The target was the bacterial ribosomal silencing factor RsfS: MAIKKLLDVVLTSLDNGKAADVDIFDVKKITSMSDYILIASGNSRRQVNALADKLIQNVKENKFETLGVEGKAEGEWVLVDLGDIIVHIMHPSSREYYQLEKLWRNSH

The starting binder was a nanobody of 120 residues: QGQLVESGGGLVQPGGSLRLSCADAGDTYGFVPAAWYRQAPGKERELVARILVLGLTSYADFVKGRFTISRDNAKSTLYLQMNSLKPEDTAMYYCARLSRLPDGEVKEYWGQGTRVTVSA

The two are predicted to dock like this:
Amino acid sequence: MAIKKLLDVVLTSLDNGKAADVDIFDVKKITSMSDYILIASGNSRRQVNALADKLIQNVKENKFETLGVEGKAEGEWVLVDLGDIIVHIMHPSSREYYQLEKLWRNSH
Amino acid sequence: QGQLVESGGGLVQPGGSLRLSCADAGDTYGFVPAAWYRQAPGKERELVARILVLGLTSYADFVKGRFTISRDNAKSTLYLQMNSLKPEDTAMYYCARLSRLPDGEVKEYWGQGTRVTVSA
Repeated sequence: MAIKKLLDVVLTSLDNGKAADVDIFDVKKITSMSDYILIASGNSRRQVNALADKLIQNVKENKFETLGVEGKAEGEWVLVDLGDIIVHIMHPSSREYYQLEKLWRNSH
Repeated sequence: QGQLVESGGGLVQPGGSLRLSCADAGDTYGFVPAAWYRQAPGKERELVARILVLGLTSYADFVKGRFTISRDNAKSTLYLQMNSLKPEDTAMYYCARLSRLPDGEVKEYWGQGTRVTVSA
């Protein structure tokens, strides 16, 4: 129930901010560190940071905690740790370079 | 590949400190999540601390600021600095990280553990 609401808050926030190429990975059967990994793109440093800022604000307004945020100074790859959900907001060039979704994508 | 080796455990008095190390003799990815877990006798294994890409860390509630996770990517080593230790911290401590198998499956990989005993 709480995780479903948090996921909805995150997805709505990314959609409202016009995030591109949103991928969702259910990792509950892979690790106990988190339940979901989300990866989304922002097409500029400004949009990446705005998406992150808005996400953090929306999470707080819905009475969830943000455990940490990293990468805002550069604005090419911002990680928002919500505990049960980890959100990566990336410029497409960084997303292509690091290929984080290959770690989580089913290889079949 | 399963070459995570923990060290630094031992017997310590309440209030004492220990620094656990986890050497990864295989490949290390700075953007791959890693964590410390613990398992006390008769209890389930539980997450203690994790470190994410970009160095972002988080901790279980019972840590209460007493432990610090860190990673030295140049040395392929994960650390857990444990301060203000309590008898309740007595457990086998394991490091873990994710690994991609040749068939593309992602699996959490574990070390053998290091024992921490906190008693008077």

Residues are numbered sequentially along each chain, without an antibody numbering scheme. The site on RsfS included a strand surface, where hydrophobic Trp77, Leu79 and Ile86 lay beside acidic Glu70 and Asp81, and this was covered by the nanobody's CDR2 loop. A target loop from Ile30 to Met33 and a helical region around Tyr98 and Leu103 met CDR1 and CDR3.

All structures and binding effects described here were computed, and however plausible they seem, none was measured. Each mutant was made from the best design so far, called the template, and compared with it.

The first mutant carried two CDR2 replacements, Leu52Asp and Leu56Tyr. Both leucines had touched target Leu79 and Asp81, with Leu52 also reaching Ile86, and Leu56 reaching Gly68 and Val69. Predicted affinity fell sharply, and no reliable complex emerged. A carboxylate beside target Asp81 would plausibly be repelled, although the bulkier tyrosine may have contributed too.

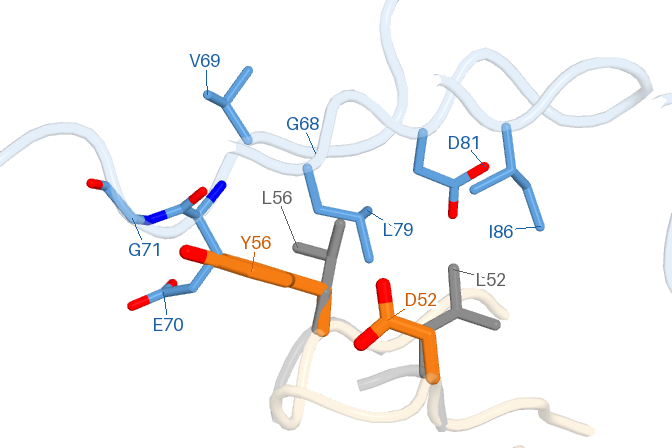
Leu52Asp and Leu56Tyr are overlaid on the template's pose near target Leu79, Asp81 and Ile86, with old side chains gray, new ones orange and target residues blue. Here and below, any dashes link polar atoms that lie close in one sampled model; the text goes by what most predictions agree on, which may be fewer bonds.

The next mutant paired Leu52Tyr, at the same contact with target Leu79, Asp81 and Ile86, with Asp103Asn, at a CDR3 position that had no consistent partner. It underperformed in silico and could not be placed with confidence. A large ring with a hydroxyl may fit this patch less well than leucine, but that replacement was not tested alone.

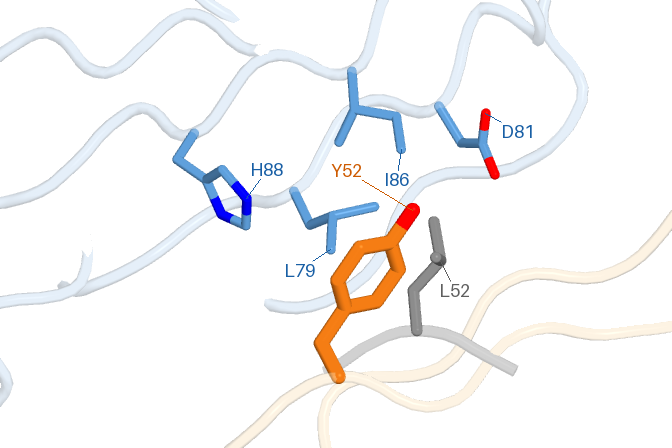
Leu52Tyr is shown with target Leu79, Asp81, Ile86 and His88.

In CDR1, Pro33Asn replaced a proline that rested against target Met33 and Trp104. Computed binding went down. The new contacts were uncertain, but a polar amide is probably a poor partner for these largely nonpolar side chains, since it would shed water with little compensation.

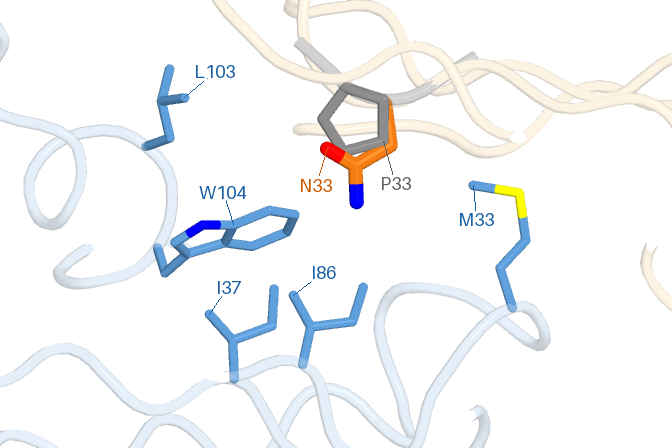
Pro33Asn appears near target Met33, Leu103 and Trp104.

Leu56Glu changed only the CDR2 leucine lying across target Gly68, Val69, Leu79 and Asp81. The replacement was predicted to weaken binding and left the binding geometry unresolved. Glutamate likely gave up hydrophobic contact while bringing negative charge toward an already acidic surface.

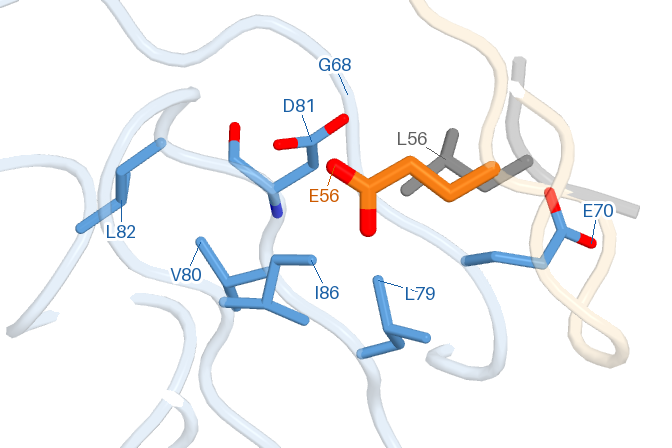
Leu56Glu is overlaid on the template's pose beside target Glu70, Leu79 and Asp81.

Two CDR3 replacements followed, Leu98Ile and Gly104Pro. Leu98 had leaned on target Trp104, whereas the binder's Gly104 had no lasting contact. Predicted affinity fell, with no dependable pose to inspect. Isoleucine branches closer to the backbone than leucine, and proline restricts a backbone that glycine leaves flexible, so either could have disturbed the loop.

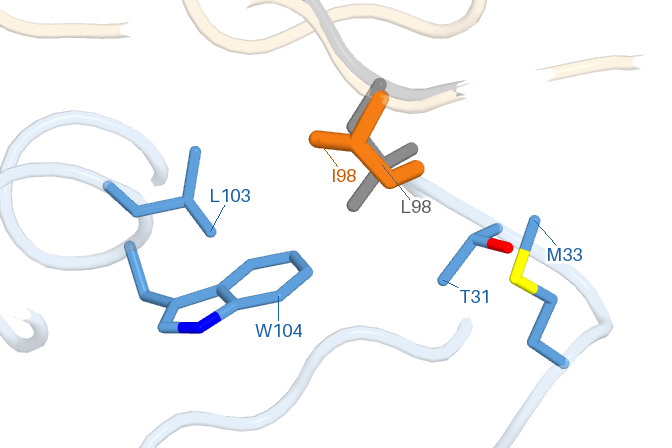
Leu98Ile is drawn with target Thr31, Met33, Leu103 and Trp104.

Arg50Ala shortened a CDR2 side chain that formed a salt bridge with target Asp81, hydrogen-bonded to the backbone of Met33 and Gly83, and lay against Met33. The mutant underperformed in silico, and its placement was uncertain. A methyl group supplies neither charge nor hydrogen bonds, which probably explained the decline.

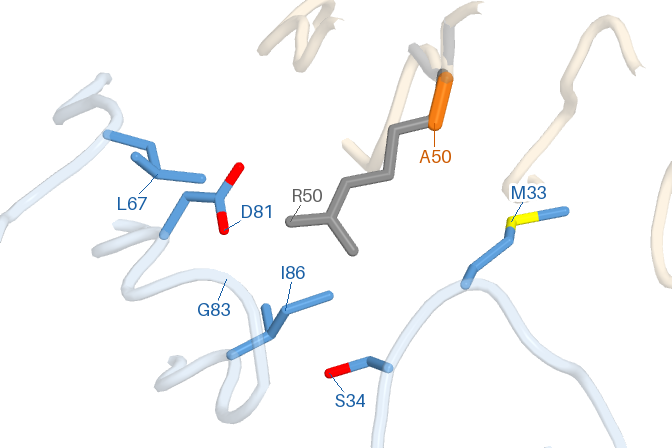
Arg50Ala is overlaid on the template's pose near target Met33, Asp81 and Gly83.

Leu56Glu was then combined with Leu98Ala, changing one leucine on the target's strands near Leu79 and another against target Trp104. Computed binding went down, and the contacts could not be assigned. Because Leu56Glu had been unfavorable alone, this result said little about alanine at position 98.

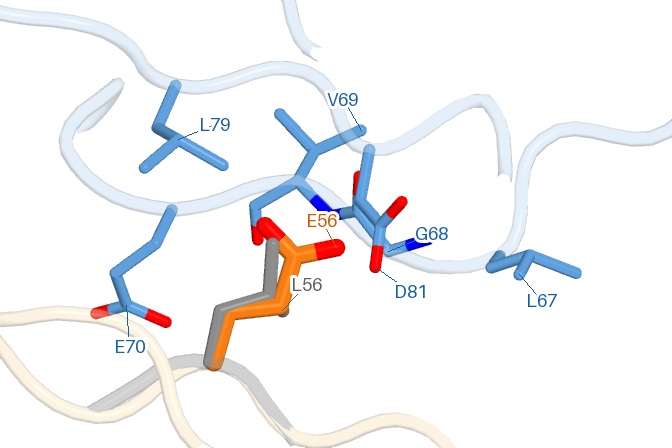
Leu56Glu is superimposed on the template's pose with target Gly68, Val69, Leu79 and Asp81.

Pro33Ala returned to the CDR1 proline beside target Met33 and Trp104. Predicted affinity rose, and this mutant became the template. The alanine only grazed target Met33, but binder Val32 now met Trp104, binder Leu98 reached Thr31, and binder Glu108 hydrogen-bonded to the backbone of Ser32. Binder Arg100 lost its hydrogen bond to the backbone of target Lys102. A small nonpolar residue may have let its neighbors settle against the target without the polarity that asparagine had introduced.

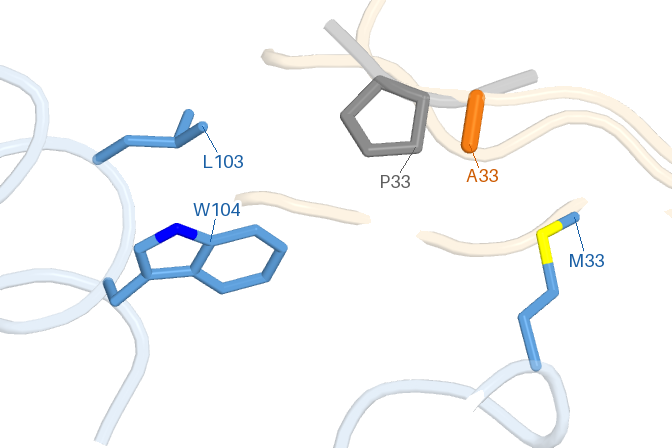
Pro33Ala is shown beside target Met33, Leu103 and Trp104.

On this template, Ala96Ile and Glu108Val were made together in CDR3. Ala96 had only brushed target Met33, while Glu108 lay against Thr31 and hydrogen-bonded to both Thr31 and Ser32. The pair was predicted to weaken binding greatly and gave no trustworthy pose. Valine cannot make those side-chain hydrogen bonds, and isoleucine may have crowded the target loop, but the two effects could not be separated.

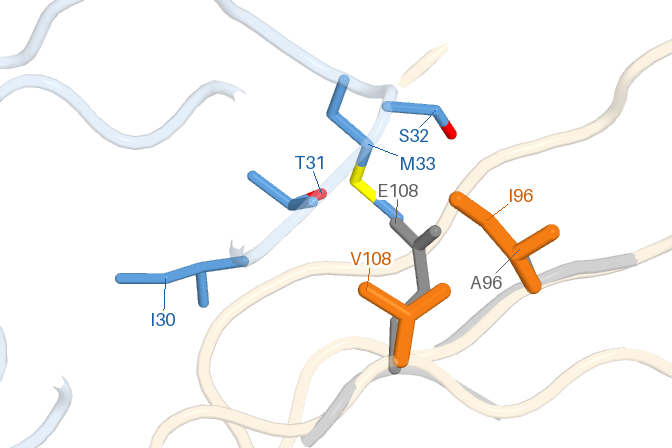
Ala96Ile and Glu108Val are overlaid on the template's pose along target Ile30, Thr31, Ser32 and Met33.

Arg50Ala was tried again, now alongside binder Ala33, where the arginine still paired with target Asp81 and bonded to the backbone of Met33. Computed binding went down steeply, with no well-defined complex. The arginine's polar contacts thus appeared to matter in both backgrounds.

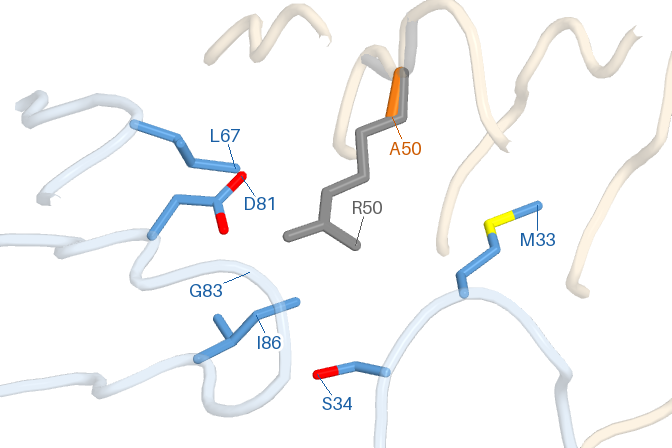
Arg50Ala is superimposed on the template's pose among target Met33, Asp81 and Gly83.

Another mutant joined Ala34Met in CDR1 to Ser58Ala in CDR2. Ala34 had made marginal contact with target Met33, and Ser58 in this template hydrogen-bonded to target Asp81. The mutant outperformed the template in silico, so both replacements were carried forward with Ala33.

Met34 still scarcely reached the target and Ala58 had no stable partner, but the nanobody shifted. Its framework Tyr37 gained a hydrogen bond to target Thr31 and contact with Ser32, and its Leu47 met target Met33. Binder Asp61 moved away from the like charge of target Glu65, while binder Val32 and Leu98 left Trp104. The gain may have come from this repositioning, and neither replacement could be credited alone.

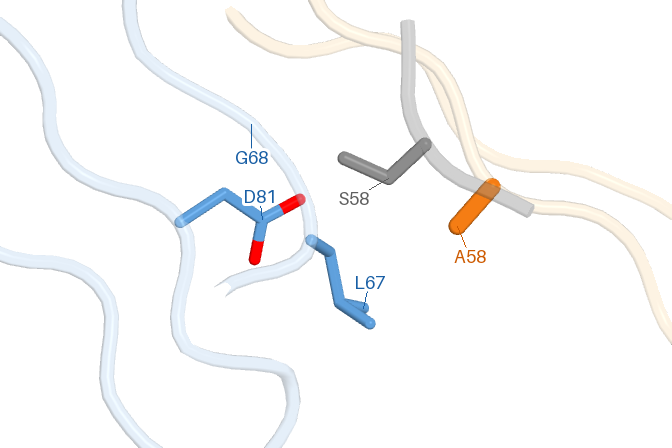
Ser58Ala appears with target Leu67, Gly68 and Asp81.

Arg50Gly removed the side chain that, in the shifted pose, engaged target Met33, Asp81 and the backbone of Gly83. Predicted affinity fell a long way, and the complex could not be modelled reliably. As with alanine, the likely cause was loss of the salt bridge and hydrogen bonds.

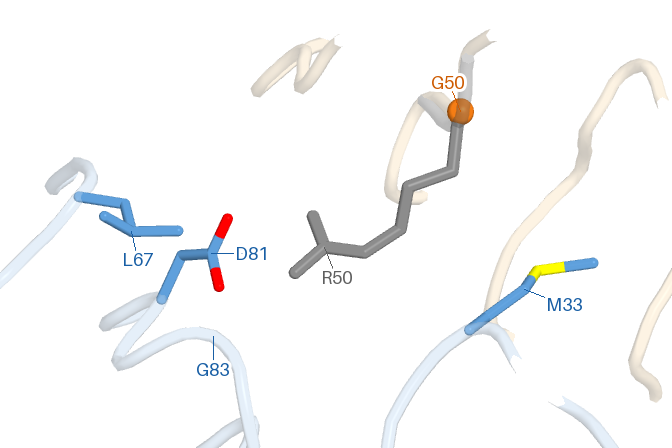
Arg50Gly is overlaid on the template's pose near target Met33, Asp81 and Gly83.

Ala33Met lengthened the CDR1 residue that lightly touched the target's own Met33. The mutant underperformed badly in silico. The new methionine contacted target Met33 and Ile86, and binder Val32 regained Trp104, but the pose moved. Binder Ala35 lost target Met33, and binder Tyr37 lost its hydrogen bonds to Thr31 and the Ser32 backbone. Extra bulk here seemed to make local contacts at the expense of the neighbors' fit.

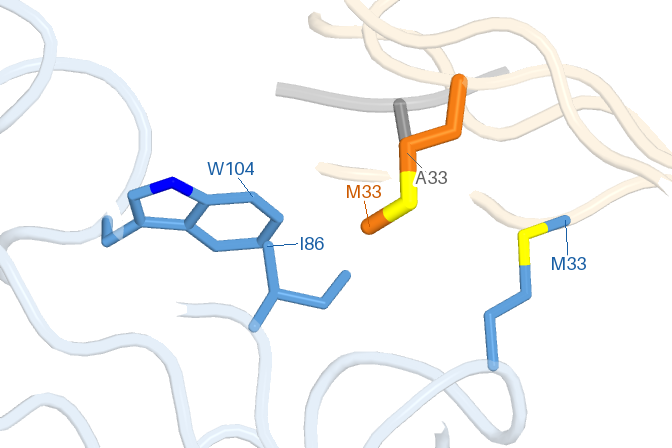
Binder Ala33Met is drawn with target Met33, Ile86 and Trp104.

Phe31Tyr in CDR1 came together with Leu54Phe in CDR2. Phe31 had no persistent contact in this template, and Leu54 sat against target Glu70, Trp77 and Leu79. Computed binding went down markedly. Phe54 kept the same partners and Tyr31 just skimmed target Tyr98, so the contacts did not explain the result.

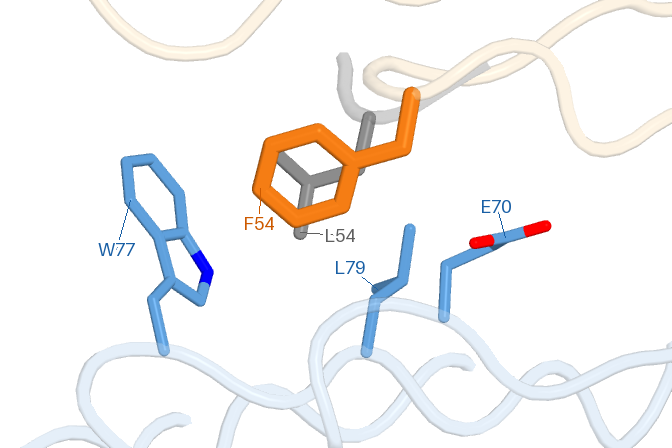
Leu54Phe is shown against target Glu70, Trp77 and Leu79.

Val106Phe enlarged a CDR3 residue that by now rested on target Phe25, Val27 and Ile30. It was predicted to strengthen binding greatly, and the mutant became the template. The ring kept those partners and also reached target Ile37, although binder Tyr37 lost its hydrogen bond to Thr31. Phenylalanine probably filled this hydrophobic patch more completely, burying enough surface to outweigh the lost bond.

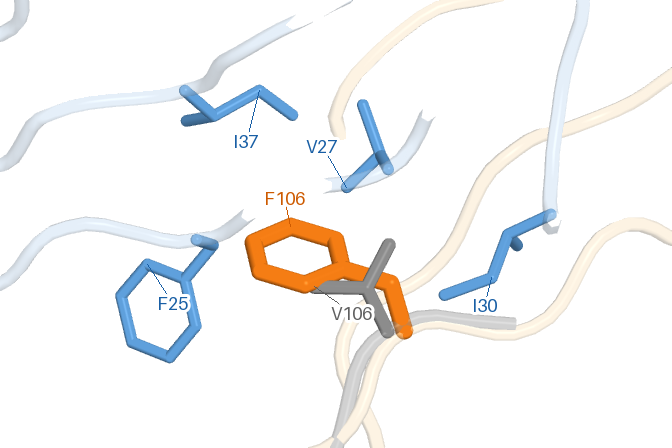
Val106Phe appears among target Phe25, Val27, Ile30 and Ile37.

Arg50His and Ala58Tyr were combined in CDR2. Arg50 had retained its salt bridge to target Asp81 and its bonds to the backbone of Met33 and Gly83, while Ala58 only just reached Leu67 and Asp81. Predicted affinity fell sharply. His50 touched target Met33 and hydrogen-bonded to Asp81, but the salt bridge and backbone bonds were gone. Tyr58 lay on target Leu67 and binder Ala33 closed on Met33, while binder Leu56 lost Glu70 and Leu79. Histidine, shorter and mostly neutral, probably could not stand in for arginine, though the tyrosine may also have displaced Leu56.

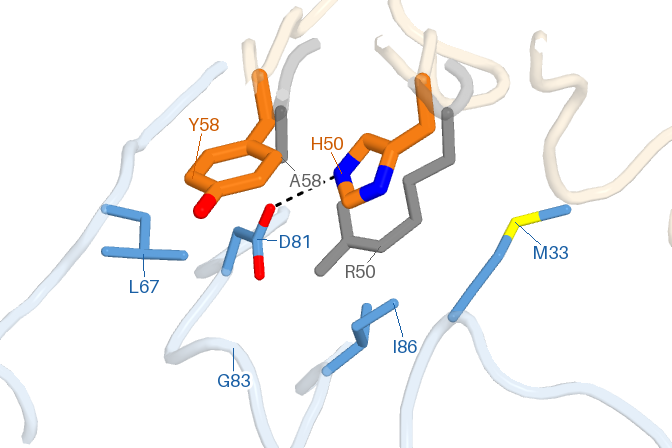
Arg50His and Ala58Tyr are shown with target Met33, Leu67, Asp81 and Gly83.

The best design overall carried Pro33Ala, Ala34Met, Ser58Ala and Val106Phe. It far outperformed the starting nanobody in silico, and its interface was predicted with confidence.

Its sequence was: QGQLVESGGGLVQPGGSLRLSCADAGDTYGFVAMAWYRQAPGKERELVARILVLGLTAYADFVKGRFTISRDNAKSTLYLQMNSLKPEDTAMYYCARLSRLPDGEFKEYWGQGTRVTVSA

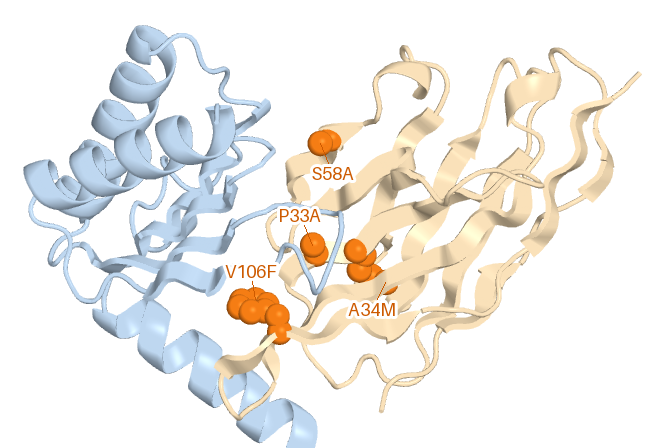
The whole final complex is shown with the target pale blue, the binder pale orange and the side chains that differ from the start as orange spheres.

Against this target, the predictions favored arginine at binder position 50, reaching target Asp81 and the backbone of Met33 and Gly83. Beside it, they favored keeping the aliphatic Leu52, Leu54 and Leu56, which covered the target's strands together with the untested Val53. In CDR3, the large hydrophobic ring of Phe106 suited the patch of target Phe25, Val27, Ile30 and Ile37. Binder Tyr37, Leu98 and the hydrogen-bonding Glu108 held the target's Thr31 to Met33 loop, though their separate contributions were not isolated. Binder position 33 did best when small and nonpolar, and Met34 with Ala58 was favored as a pair.

The predictions argued against shortening Arg50, bringing acidic side chains toward target Asp81, and placing a polar or long residue at binder position 33. Aromatic rings in CDR2 also fared poorly, though always alongside another replacement.